The target was a bacterial DUF779 domain-containing protein.

Target sequence: MTTVHITARAADAVTRVRAARAGALTFTIDGGCCEGTAPHLFEDAVLAGGAERIGDVAGVPVYLQPAMAAPYRAATVTIDVVDDPTSDAMSLETEYGLRFVLREGRVESS

Starting minibinder sequence: DLLERFRRFLERDGGDLADSFKRLFSAEDPEEFEREARRVARELENYPVSDEDESMVMFAINVVLQALKRGDTSFKIAFRELLDQ

All structures and binding outcomes described here were predicted computationally rather than measured.

## Mutant 1: position 63

The first edit put isoleucine in place of the binder's Val63, which rested against the target's Met90. The mutant ranked about level with the starting design, which remained the current lead. Isoleucine also touched Met90 but found no new partner, while the binder's Phe59 lost contact with target Phe42.

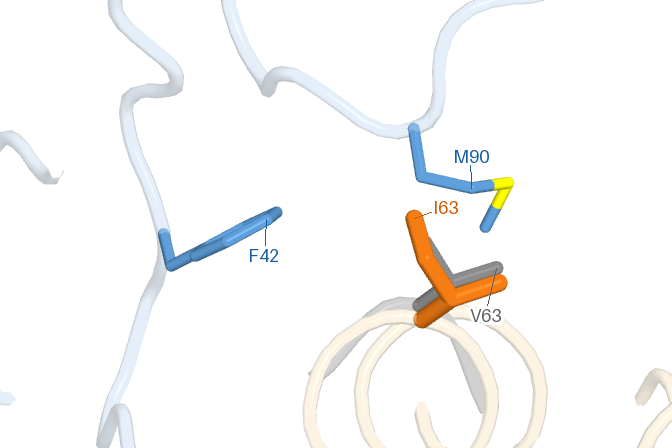
Isoleucine (orange) in place of Val63 (gray), with target Phe42 and Met90 in blue. Throughout, dashed lines are the polar contacts of just the one model drawn; only those that persist from model to model count as bonds in the text.

## Mutant 2: position 69

The binder's Lys69 lay against target Glu43 and Asp44, forming a salt bridge with the latter. With tyrosine in its place, the design was predicted to bind far more weakly. No reliable binding arrangement emerged, possibly because a neutral ring cannot replace a positive charge beside two acidic residues.

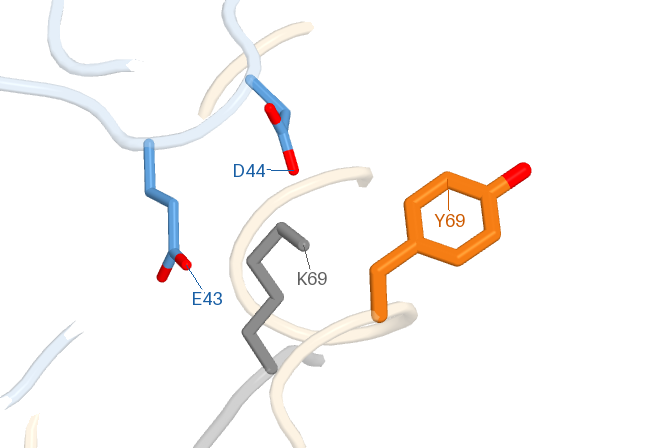
Tyrosine in place of Lys69, with target Glu43 and Asp44.

## Mutant 3: position 66

Methionine was tried in place of Gln66, which touched target Phe42 and Met90 and hydrogen-bonded to the backbone of Glu43. The modelled interface deteriorated. Methionine reached further, to target Ser91 and Leu92, but the hydrogen bond disappeared, and the binder's Lys69 and Arg70 lost packing contacts. Added nonpolar contact apparently could not compensate for glutamine's amide.

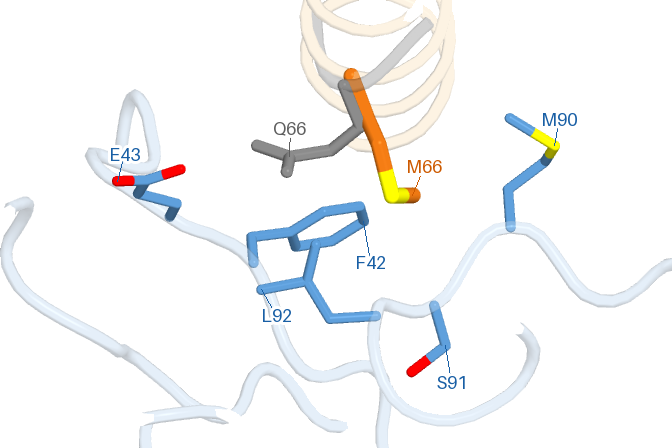
Methionine in place of Gln66, with target Phe42, Glu43, Met90, Ser91 and Leu92.

## Mutant 4: position 41

This mutant had serine in place of Ala41, which only grazed target Val46 and Leu47. Predicted binding was essentially unchanged, and alanine stayed. Serine hydrogen-bonded to the backbone of Leu47, but the binder's Met58 lost contact with that residue, so gain and loss may have cancelled.

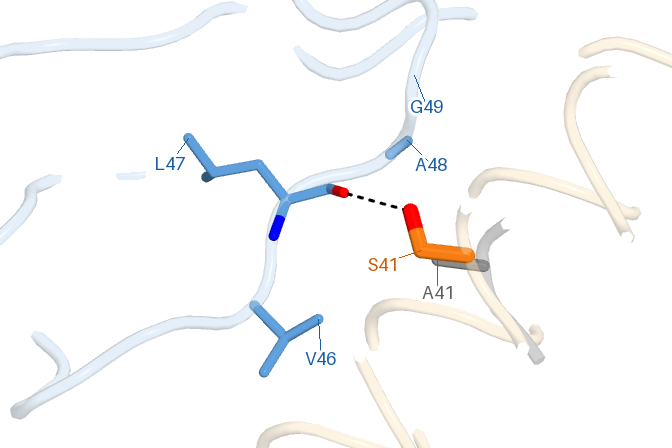
Serine in place of Ala41, with target Val46 through Gly49.

## Mutant 5: position 55

The binder's Ser55 made a hydrogen bond to the backbone of target Ala67. Glycine in its place left the ranking much the same and was not kept. It made no lasting target contact, suggesting that the hydrogen bond alone contributed little.

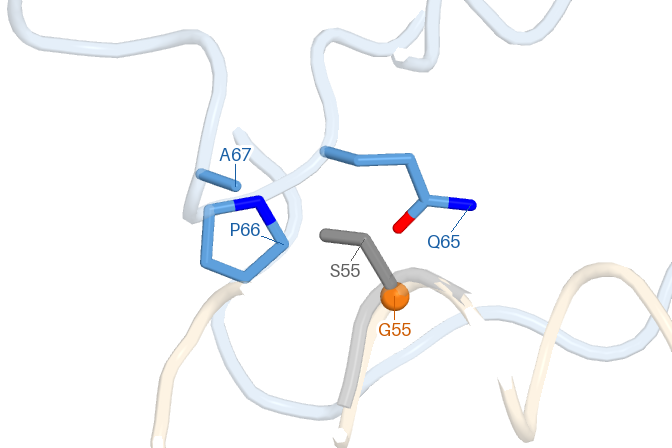
Glycine in place of Ser55, with target Gln65, Pro66 and Ala67.

## Mutant 6: position 67

Valine went in place of the binder's own Ala67, which lightly brushed target Met90. The mutant ranked far lower. Valine found no stable partner, and the binder's Gln66 and Lys69 lost their packing against target Met90 and Asp44, respectively, although its Asn62 gained packing against target Val46. Valine suits helices less well than alanine and may have disturbed this one, but the contacts do not fully explain so large a drop.

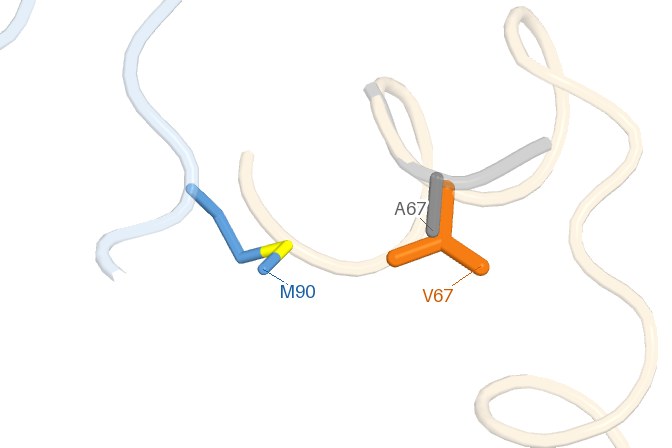
Valine in place of the binder's Ala67, with target Met90.

## Mutant 7: position 55

Next came threonine in place of Ser55, the residue bonded to the backbone of target Ala67. The edit was predicted to strengthen binding, and this mutant became the current lead. Threonine preserved the hydrogen bond while packing against target Asp30, Gln65 and Ala67. Since removing the bond had mattered little, the packing afforded by the extra methyl group probably explained the gain.

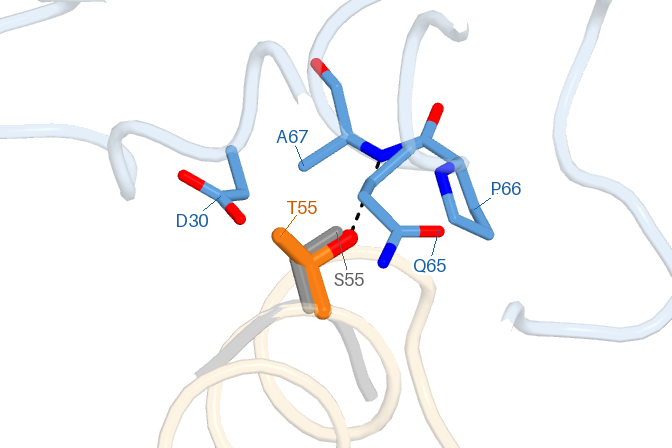
Threonine in place of Ser55, with target Asp30, Gln65, Pro66 and Ala67.

## Mutant 8: positions 34, 51 and 62

This mutant combined tyrosine in place of Glu34, isoleucine in place of Asp51 and valine in place of Asn62. Glu34 had sat near the like charge of target Asp44, and Asp51 against target Pro66 and Ala67. Asn62 had touched target Phe42 and Ala45 and hydrogen-bonded to the Val46 backbone.

The combination was predicted to bind far worse than the current lead and could not be placed reliably on the target. Losing asparagine's hydrogen bond was one plausible cause, though no edit was isolated.

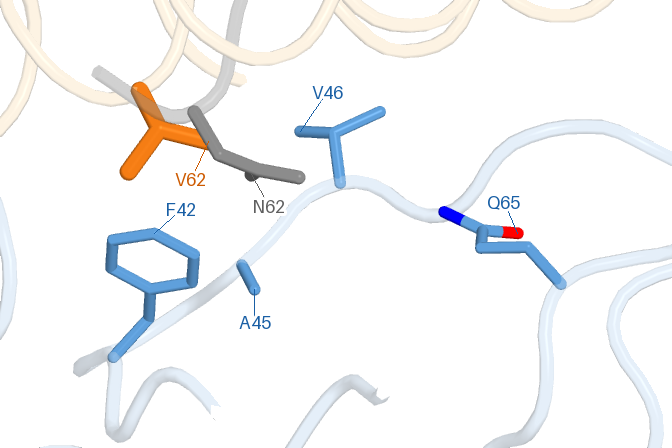
Valine in place of Asn62, with target Phe42, Ala45, Val46 and Gln65.

## Mutant 9: positions 63, 69 and 73

The edits were isoleucine in place of Val63, leucine in place of Lys69 and serine in place of Thr73. The valine had touched target Met90 and the lysine target Glu43 and Asp44, while the threonine had no regular partner. The design ranked far lower, with no dependable bound structure. Isoleucine had been tolerated earlier, so suspicion fell on the lost positive charge, although the other edits could have contributed.

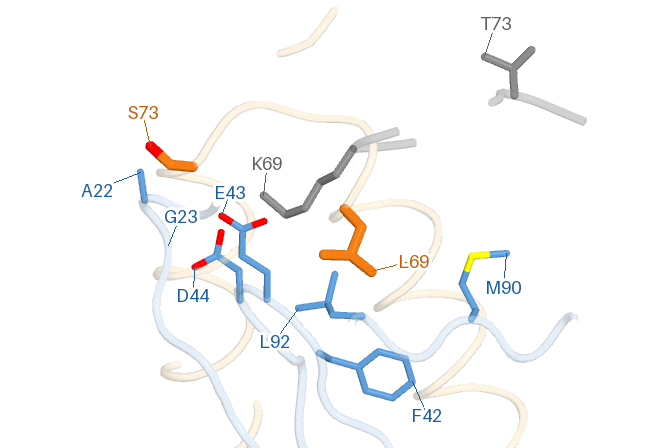
Leucine in place of Lys69 and serine in place of Thr73, overlaid on the earlier design's pose, with target residues including Glu43, Asp44 and Met90.

## Mutant 10: positions 51, 66 and 67

Here the binder carried tryptophan in place of Asp51, valine in place of Gln66 and tyrosine in place of Ala67. On the target, the aspartate had met Pro66 and Ala67, the glutamine Phe42, Met90, Leu92 and the Glu43 backbone, and the alanine Met90. Predicted binding weakened sharply, and the binder's position became uncertain. Two bulky rings and a missing amide may each have played a part.

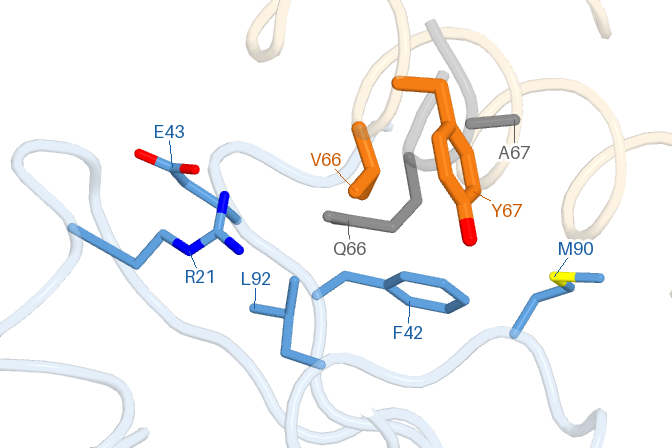
Valine in place of Gln66 and tyrosine in place of Ala67, with target Phe42, Glu43, Met90 and Leu92.

## Mutant 11: positions 54, 55 and 66

Phenylalanine in place of Glu54 came with lysine in place of Thr55 and tryptophan in place of Gln66. The glutamate had touched target Ala48 and Pro66; the threonine and glutamine had combined packing with hydrogen bonds to the target backbone at Ala67 and Glu43, respectively.

The modelled interface deteriorated greatly. Phenylalanine kept the same partners, lysine bonded to the backbone of target Gly31, and tryptophan lay across target Phe42 and Met90 through Leu92. Both original hydrogen bonds were gone, which may have outweighed the new contacts.

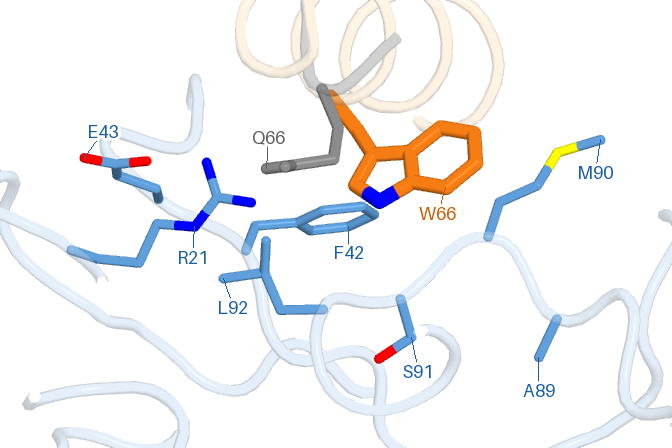
Tryptophan in place of Gln66, with target Phe42, Glu43 and Ala89 through Leu92.

## Mutant 12: position 59

The binder's Phe59 nestled against target Asp30, His40 and Phe42. Glutamine in its place was predicted to weaken binding. Only the Asp30 contact survived, and the binder's Arg70 lost its salt bridge to target Glu95. A flexible polar chain was probably a poor substitute for a ring beside two aromatic residues.

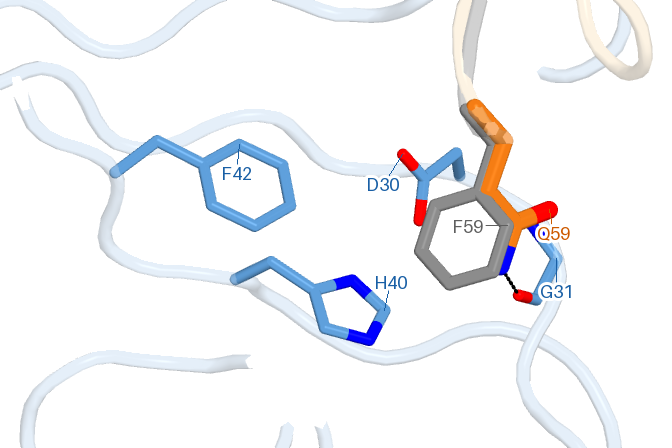
Glutamine in place of Phe59, with target Asp30, His40 and Phe42.

## Mutant 13: positions 34, 37 and 58

This mutant had leucine in place of Glu34, glycine in place of Ala37 and isoleucine in place of Met58. The glutamate had lain near target Asp44, the alanine against target Val46, and the methionine along target Val46, Leu47 and Ala48.

The design was predicted to bind more tightly and became the current lead with all three edits. Leucine packed against Asp44, glycine scarcely reached Val46, and isoleucine retained methionine's partners. Among other shifts, the binder's Lys69 gained a salt bridge to target Glu43. Relief of charge repulsion at Asp44 was a reasonable explanation, but the edits were not tested separately.

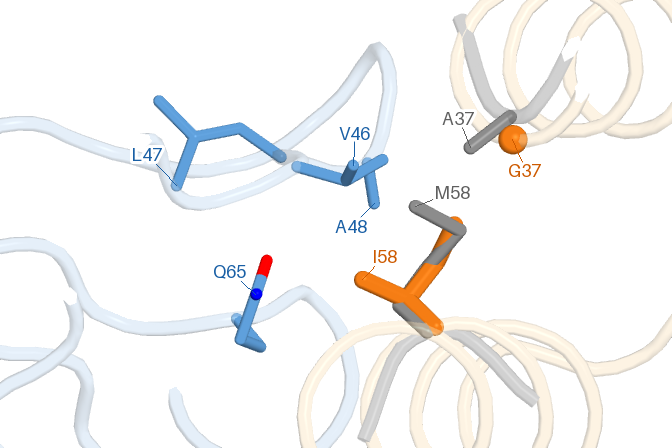
Isoleucine in place of Met58 and glycine in place of Ala37, with target Val46, Leu47 and Ala48.

## Mutant 14: position 61

Leucine was put in place of Ile61, which sat against target Val46. The mutant ranked lower than the current lead. Leucine hardly reached Val46, and the binder's Leu34 lost contact with target Asp44. Because leucine and isoleucine are isomers, the difference probably lay in where the side chain branched.

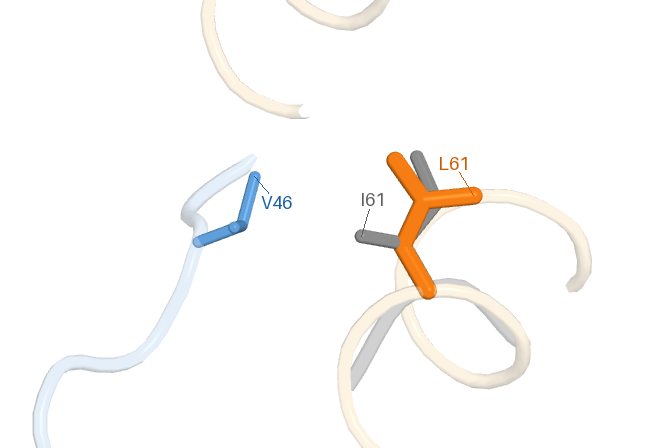
Leucine in place of Ile61, with target Val46.

## Mutant 15: positions 62, 63 and 66

The binder received isoleucine in place of Asn62, tryptophan in place of Val63 and tyrosine in place of Gln66. Together, the old residues had covered target Phe42, Val46 and Met90, with the two amides bonding to the backbone at Val46 and Glu43. The edits were predicted to weaken binding severely, and no convincing complex formed. Lost hydrogen bonds, added bulk or both could have been responsible.

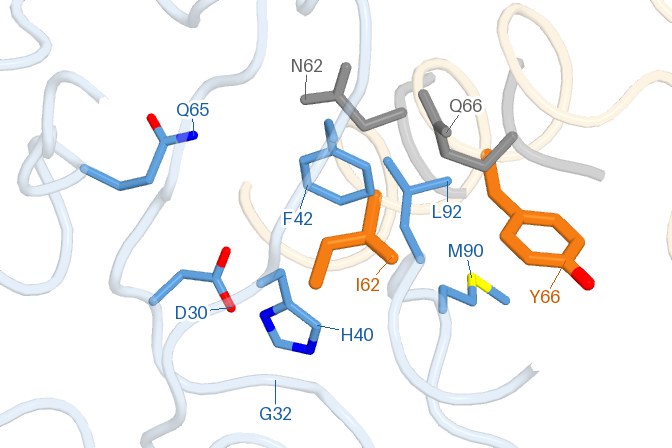
Tyrosine in place of Gln66 and isoleucine in place of Asn62, with target residues including His40, Phe42 and Met90.

## Mutant 16: positions 45, 65 and 69

Lysine in place of Glu45 was combined with isoleucine in place of Leu65 and arginine in place of Lys69. Glu45 had touched target Gly49, while Leu65 had skimmed target Glu43 and Asp44, the salt-bridge partners of Lys69.

The design was predicted to bind worse. Yet the new lysine still touched Gly49, isoleucine grazed target Val46, and arginine kept both salt bridges while bonding to the Glu43 backbone. Apart from lost packing at position 69, the contacts offered little explanation.

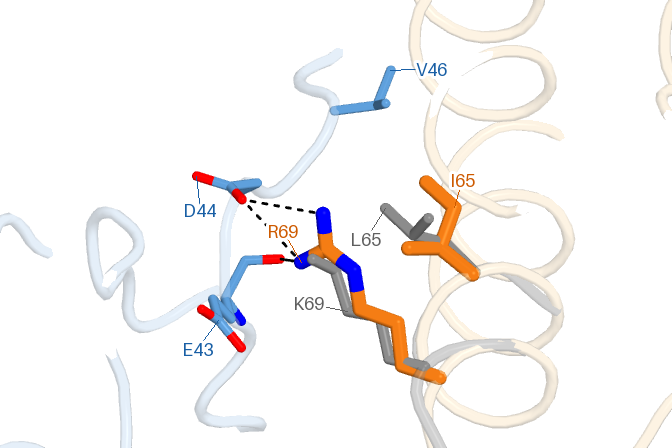
Arginine in place of Lys69 and isoleucine in place of Leu65, with target Glu43, Asp44 and Val46.

## The resulting design

Mutant 13 was the best overall and ranked far higher than the start. It carried leucine in place of Glu34, glycine in place of Ala37, threonine in place of Ser55 and isoleucine in place of Met58.

Final sequence: DLLERFRRFLERDGGDLADSFKRLFSAEDPEEFLREGRRVARELENYPVSDEDETMVIFAINVVLQALKRGDTSFKIAFRELLDQ

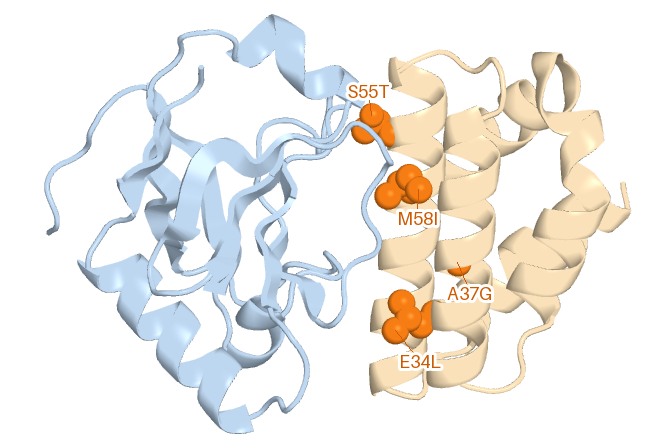
The final complex, with the target pale blue, the binder pale orange and side chains that differ from the start as orange spheres.

The predictions favored an interface carried mainly by the binder's third helix, with closely fitted packing: threonine at 55 against target Gln65 and Ala67, an aromatic ring at 59 against target His40 and Phe42, and isoleucine at 61 against target Val46. Nonpolar side chains at 58 and 63 covered target Val46 through Ala48 and Met90, respectively.

Among polar features, they favored amides at 62 and 66 bonded to the target backbone, and lysine at 69 beside target Glu43 and Asp44, while the binder's Arg70 paired with target Glu95. The case for asparagine at 62, like that for an uncharged residue at 34, rested on combined edits. The predictions argued against removing the charge at 69, enlarging the binder's Ala67, or trading the amides for hydrophobic side chains, even ones that touched more of the target.